Researcher: The target is the divalent-cation tolerance protein CutA from Gemmatimonas: MTTPVSSSLPDAADASDPVVVALAALPPDLDARAFARGLLEARLVACVSLLPGATSVYRWQGTIEESAETIALLKTTARRVPLLREHMLSQHPYDVPELLVLETSDGLPAYLQWVREEVA

The starting design is a 91-residue minibinder: SERERLKRRIEKRKQIVELVEEVLANPEDKKESRKKLEEIRILNNHASTRKQSSLLHKARSTDVSLEEFVEYLEEMKKVVKQMIEIHEKEL

Where does it sit?

Modeller: The structures are computed, so every effect on binding is a prediction rather than a measurement. The binder's four helices meet an acidic patch of CutA. Its Arg9, Arg13 and His87 gather around target Asp95, while its loop at Ser48 pairs with the target's backbone. Binder Arg50 and Lys51 lie against aromatic residues and glutamates, and binder Arg41, His57 and Arg60 meet target Asp29.

Researcher: Does mutating the binder's serine 48 to tyrosine strengthen or weaken the complex?

Modeller: It is predicted to weaken it greatly. Ser48 makes backbone hydrogen bonds with target Pro93 and Asp95, and the mutant has no reliable placement on CutA. Such a close approach probably leaves little room for an aromatic ring.

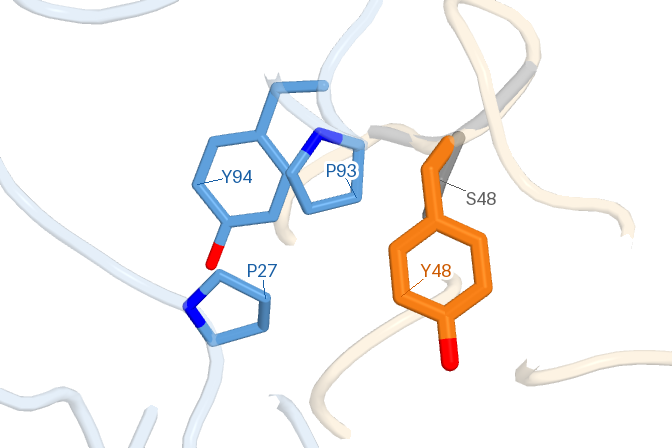
Serine 48 (gray) to tyrosine (orange), with target Pro27, Pro93 and Tyr94 in blue. Each close-up shows one of several predicted models, with close polar atoms joined by dashes; the text goes by what most predictions agree on, which may be fewer bonds.

Researcher: Does serine 48 to tyrosine together with histidine 87 to lysine make the association less stable?

Modeller: Yes, far less stable in the prediction, again with no trustworthy bound arrangement. His87 normally hydrogen-bonds to target Asp95. Lysine could in principle pair with that acid, but it does not rescue a binder carrying Tyr48.

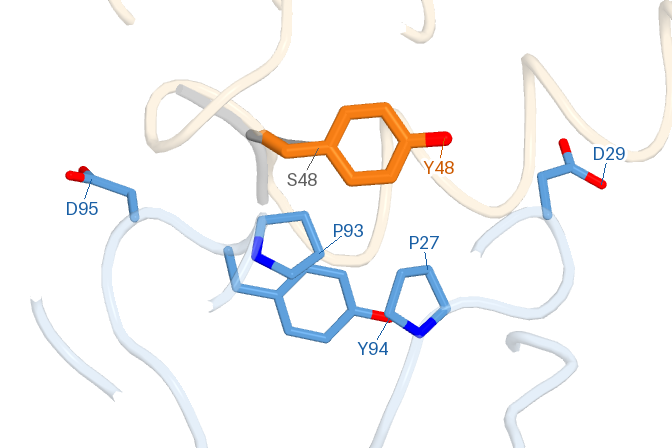
Serine 48 to tyrosine in the double mutant, with target Pro27, Asp29, Pro93, Tyr94 and Asp95.

Researcher: How does arginine 41 to histidine alter recognition of the target?

Modeller: Predicted recognition is about the same. Either side chain, on helix 2, rests against target Asp29, so this contact does not seem to need arginine's length or full charge. The starting design stays.

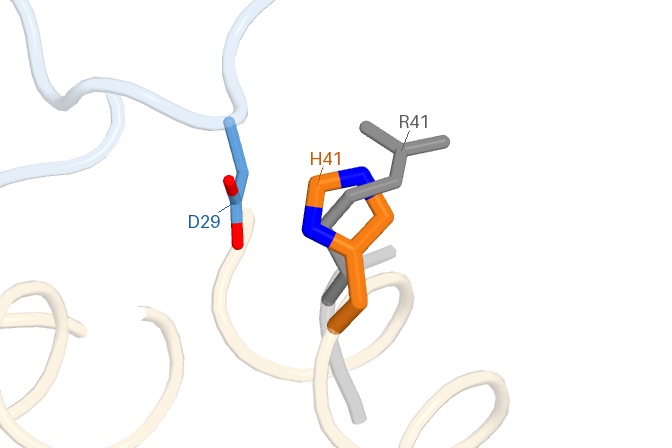
Arginine 41 to histidine, beside target Asp29.

Researcher: Would arginine 50 to valine with phenylalanine 69 to methionine be a step backward?

Modeller: No, a predicted step forward, and this mutant becomes the best design so far. Val50, on helix 3, still lies against target Tyr58 and Tyr94, as suits a nonpolar side chain, but gives up arginine's salt bridges to Glu69 and Glu98. Binder position 69, on helix 4, has no lasting target contact either way.

Elsewhere, binder Arg5 gains hydrogen bonds to the backbone of target Leu89 and Asp95, and Arg9 trades the backbone of Asp95 for that of Pro93. Binder His46 lets go of target Ser90 and Pro93. Neither mutation can be credited alone.

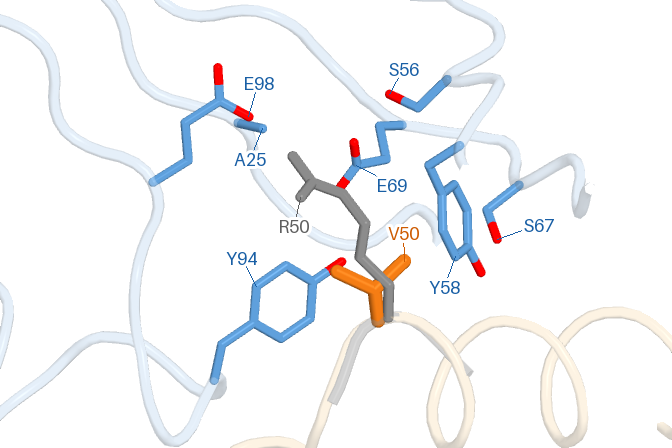
Arginine 50 to valine, with target Tyr58, Glu69, Tyr94 and Glu98.

Researcher: Can you tell me whether arginine 13 to histidine makes that design a weaker binder?

Modeller: Yes, it is expected to be much weaker. Arg13 reaches from helix 1 to form a salt bridge with target Asp95, and the mutant cannot be placed with confidence. Histidine is shorter and mostly neutral, so it probably cannot maintain that pairing.

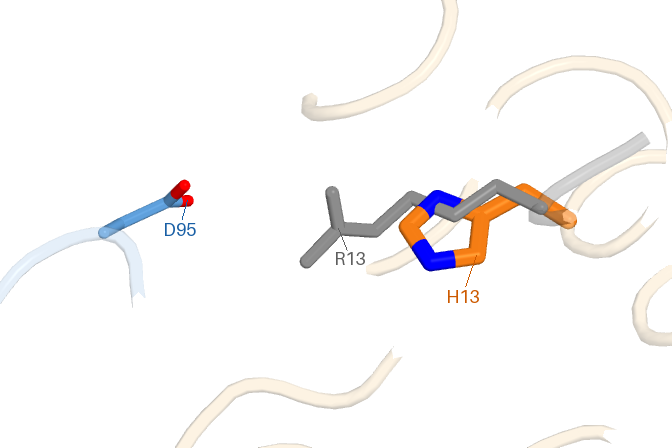
Arginine 13 to histidine, with target Asp95.

Researcher: Does arginine 9 to tyrosine strengthen or weaken the complex?

Modeller: It sharply weakens the modelled complex. Arg9, also on helix 1, forms a salt bridge with target Asp95 and hydrogen-bonds to the backbone of Pro93 and Tyr94. Tyrosine merely leans on Asp95, and binder Arg5 loses its bond to target Leu89. Bulk appears to be no substitute for arginine's charge and hydrogen-bond donors.

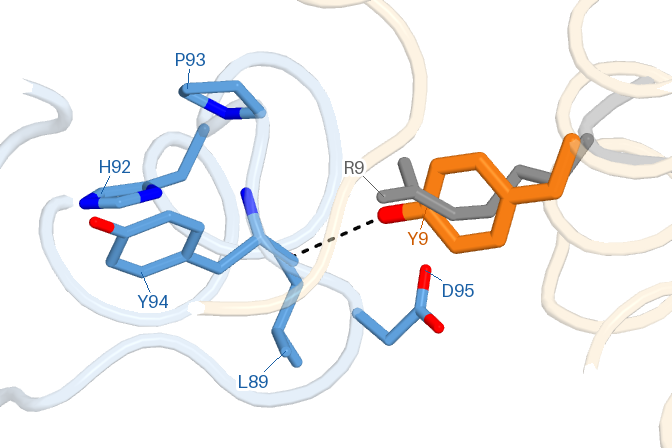
Arginine 9 to tyrosine, with target Leu89, Pro93, Tyr94 and Asp95.

Researcher: Does valine 64 to proline with histidine 87 to phenylalanine destabilise the association?

Modeller: Yes, the computed association is much less stable. Loop position 64 holds no steady contact with CutA in either form. On helix 4, Phe87 touches target Asp95 but cannot supply histidine's hydrogen bond, and binder Arg9 loses its bond to target Tyr94. Those losses are a plausible cause, though proline may also strain the loop.

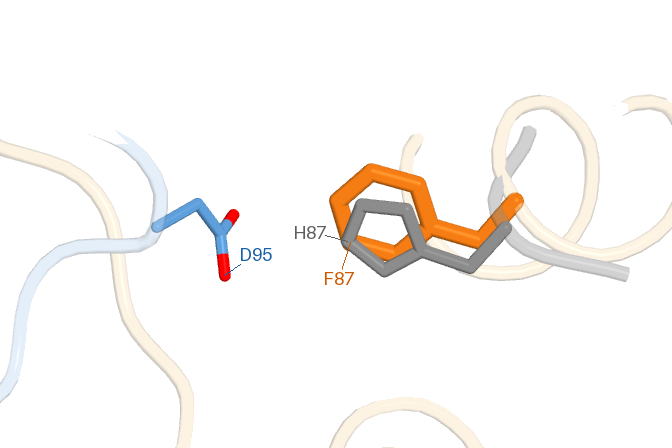
Histidine 87 to phenylalanine, beside target Asp95.

Researcher: How does serine 48 to tyrosine with arginine 60 to tyrosine alter recognition?

Modeller: Predicted recognition worsens greatly, with no dependable bound structure. Binder Arg60, on helix 3, forms a salt bridge with target Asp29 that neutral tyrosine cannot make. However, Tyr48 alone is already damaging in the starting design, so the cost at position 60 is unclear.

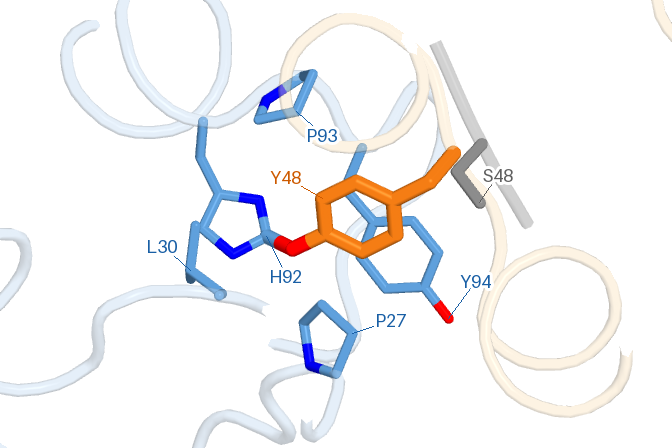
Serine 48 to tyrosine, with target Pro27, Leu30, His92, Pro93 and Tyr94.

Researcher: Would isoleucine 16 to methionine be a step backward?

Modeller: No, a step forward in predicted binding, and Met16 is carried forward. Neither residue at this helix 1 position contacts CutA consistently, though binder Val50 now touches target Glu69. The flexible, unbranched methionine may let the helices settle differently, but the contacts do not really explain the gain.

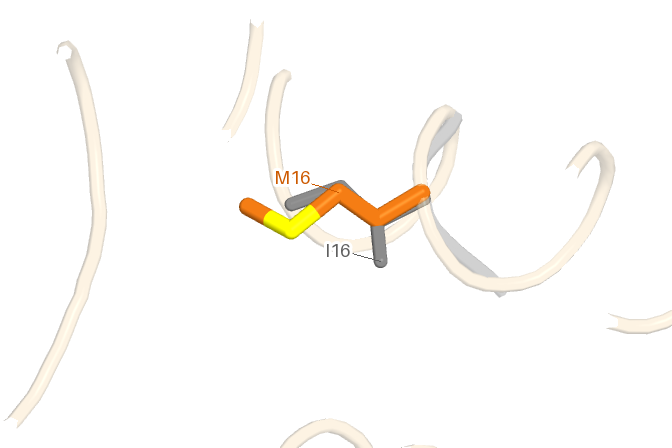
Isoleucine 16 to methionine, with no target residue near enough to draw.

Researcher: I wonder whether serine 53 to tyrosine with methionine 83 to tyrosine makes a weaker binder.

Modeller: Yes, a far weaker one by prediction. Both original residues only graze the target. Tyr53, on helix 3, spreads over target Pro27, Pro28, Asp29, Pro93 and Tyr94 and hydrogen-bonds to the backbone of Leu30, while Tyr83, on helix 4, meets target Trp60. But binder Arg41 loses its hold on Asp29, and Ser48 no longer nestles against Pro93. The rings may gain their contacts by displacing more useful ones.

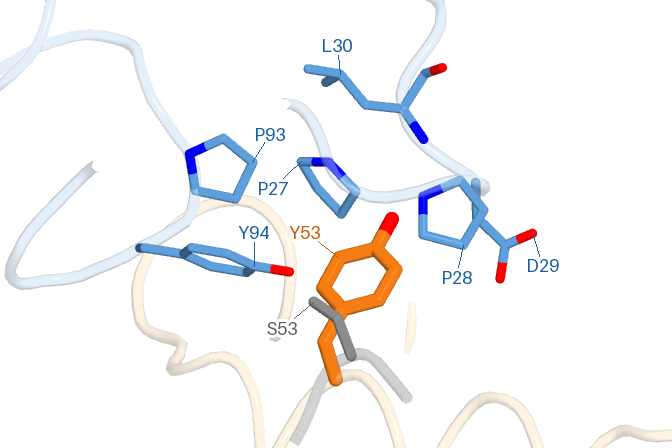
Serine 53 to tyrosine, with target Pro27, Pro28, Asp29, Leu30, Pro93 and Tyr94.

Researcher: Does valine 50 to arginine with valine 80 to alanine strengthen or weaken the complex?

Modeller: It strengthens the predicted complex, and both mutations enter the best design so far. The restored Arg50 keeps valine's contacts with target Tyr58, Glu69 and Tyr94, adds Ser56 and Ser67, and regains the salt bridges to Glu69 and Glu98. Its long stem suits the rings and its charged tip suits the acids. Binder position 80, on helix 4, has no persistent target contact before or after. Opposite swaps at position 50 each accompany a gain, always with a partner mutation, so arginine's own contribution is uncertain.

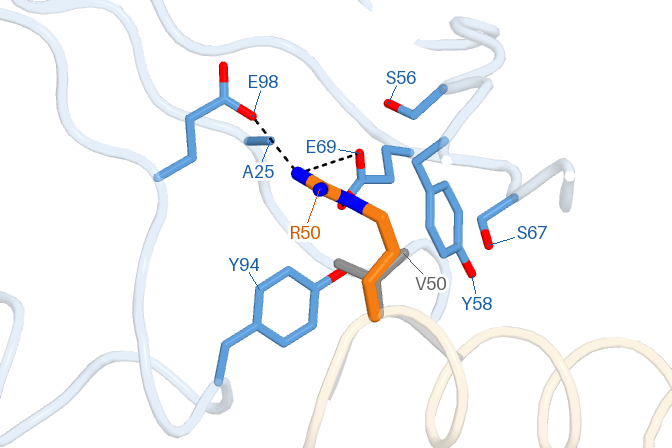
Valine 50 to arginine, with target Ser56, Tyr58, Ser67, Glu69, Tyr94 and Glu98.

Researcher: Does arginine 9 to valine with glutamine 82 to serine make the association less stable?

Modeller: Yes, much less stable as modelled. Ser82, on helix 4, preserves the hydrogen bond to target Gln61. Val9 still touches target Asp95 but loses the salt bridge and the bonds to Pro93 and Tyr94. Binder Arg5 and Arg41 also lose bonds to target Leu89 and Asp29, although binder His46 picks up Ser90 and Gln91 on the target. Given the Tyr9 result, losing Arg9 is the likelier cause.

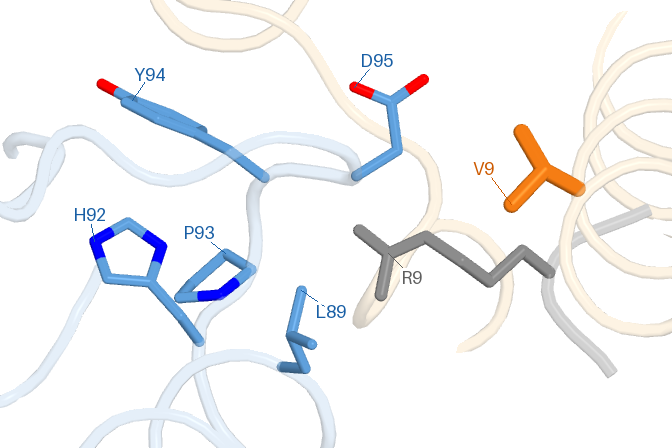
Arginine 9 to valine, with target Leu89, Pro93, Tyr94 and Asp95.

Researcher: How does asparagine 45 to phenylalanine with methionine 83 to lysine alter recognition?

Modeller: Computed recognition is far worse. Phe45, on helix 2, keeps asparagine's contact with target Leu30 and adds Asp29. Lys83 forms a salt bridge with target Asp95, but binder His87 loses its hydrogen bond there. Lysine may compete for an already crowded acid, or phenylalanine may suit its polar neighbour poorly; the effects cannot be separated.

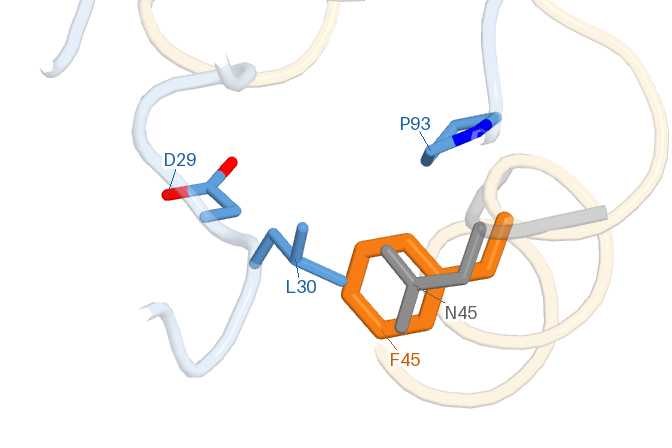
Asparagine 45 to phenylalanine, with target Asp29, Leu30 and Pro93.

Researcher: Would glutamate 18 to lysine with leucine 43 to proline be a step backward?

Modeller: Yes, predicted binding worsens severely, and no convincing complex emerges. Neither original residue steadily touches CutA, so the cause may lie in the binder's fold. Proline lacks the backbone hydrogen that a helix needs and could disrupt helix 2, while the charge reversal on helix 1 may also contribute.

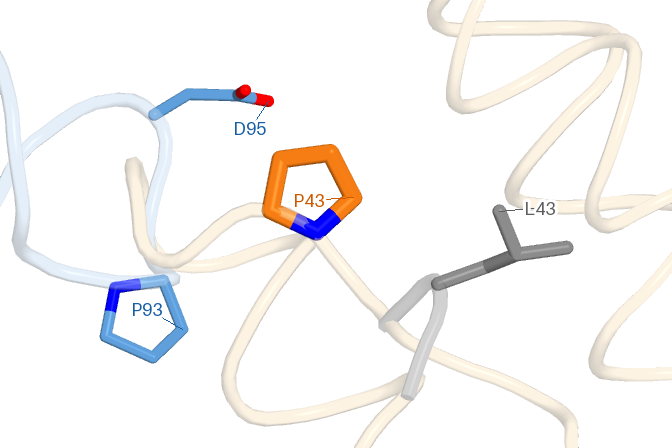
Leucine 43 to proline, overlaid on the earlier design's pose, with target Pro93 and Asp95.

Researcher: Can you tell me whether lysine 51 to arginine with serine 54 to glutamate makes a weaker binder?

Modeller: Not weaker, just about equivalent in the prediction, so neither is kept. Both sit on helix 3. Arg51 retains the salt bridge to target Glu65 and bonds through its backbone to Tyr58, but loses lysine's contact with Trp60. Glu54 hydrogen-bonds to the backbone of target Ala68 instead of to Ser67, while binder Arg50 exchanges packing against Ser67 for a hydrogen bond. The trades appear to balance.

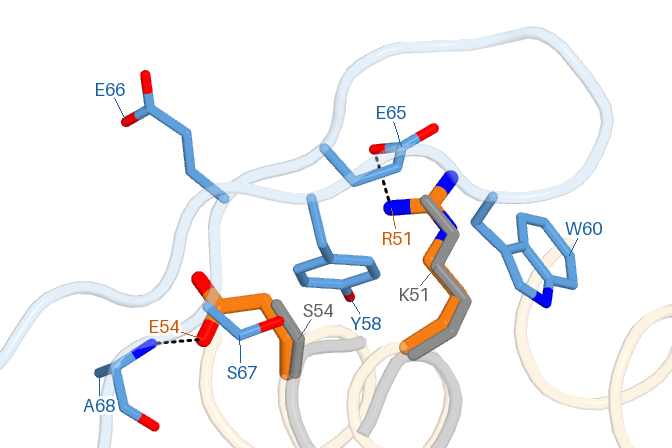
Lysine 51 to arginine and serine 54 to glutamate, with target Tyr58, Trp60, Glu65, Ser67 and Ala68.

Researcher: Does arginine 13 to proline with threonine 49 to asparagine strengthen or weaken the complex?

Modeller: It is expected to weaken it greatly. Pro13 loses the salt bridge to target Asp95 and may distort helix 1, where Arg5 releases target Leu89 and Asp95. In the binder's loop, Thr49 only brushes target Tyr94 and Asp95, whereas Asn49 rests on Trp60. Binder Arg8 now pairs with Asp95, and His46 reaches target Ser90 and Gln91, apparently without making up the loss. This fits the His13 result, though Asn49 is not tested alone.

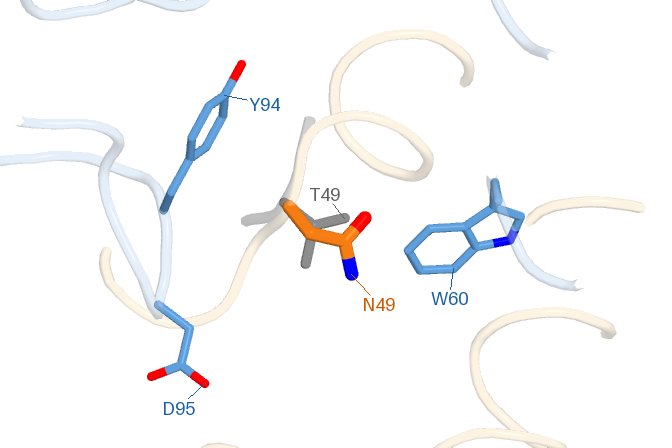
Threonine 49 to asparagine, with target Trp60, Tyr94 and Asp95.

Researcher: Does threonine 49 to serine with serine 54 to histidine make the association less stable?

Modeller: No, predicted stability is about the same, and neither mutation is kept. Ser49 skims target Tyr94 and Asp95 as threonine does. His54 replaces serine's hydrogen bond to target Ser67 with bonds to the backbone of Glu66 and Ala68, while binder His87 loses its bond to Asp95. Position 54 seems to accommodate varied polar side chains along this strand.

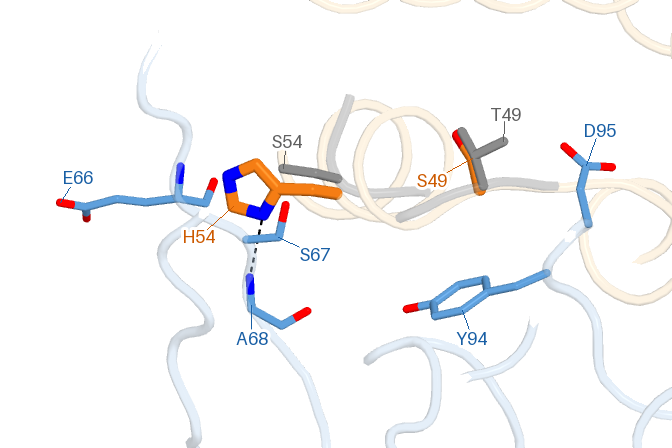
Serine 54 to histidine and threonine 49 to serine, with target Glu66, Ser67, Ala68, Tyr94 and Asp95.

Researcher: Which design is best overall?

Modeller: The one carrying isoleucine 16 to methionine, phenylalanine 69 to methionine and valine 80 to alanine, with Arg50 restored: SERERLKRRIEKRKQMVELVEEVLANPEDKKESRKKLEEIRILNNHASTRKQSSLLHKARSTDVSLEEMVEYLEEMKKVAKQMIEIHEKEL

It is predicted to bind far better than the start, with a confidently modelled interface. None of the changed residues makes steady contact with CutA, so together they probably act by adjusting how the helices present other side chains.

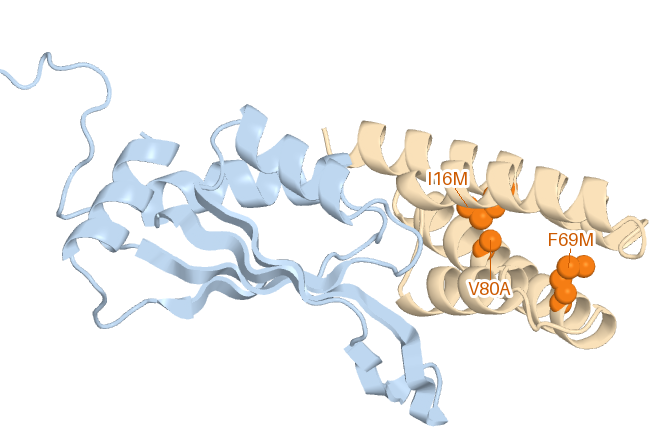
The final complex, with the target pale blue, the binder pale orange and the side chains that differ from the start as orange spheres.

Researcher: What does this target want from a binder?

Modeller: The predictions favour arginines at binder positions 9 and 13 to pair with target Asp95, supported by Arg5 on the nearby backbone and a hydrogen-bonding His87. They favour a small residue, here serine, at position 48, where the backbones meet. The best design also sets Arg50 and Lys51 against the target's aromatic rings and glutamates, although valine is workable at 50, and places His57 and Arg60 at target Asp29. Binder positions 41, 49, 51 and 54 tolerate the polar alternatives tried.

They disfavour tyrosine at 48 and replacing either Arg9 or Arg13. With less certainty, since these come from paired mutations, they also argue against prolines within helices and against large aromatic residues that add contacts while disturbing the existing ones around target Asp29 and Asp95.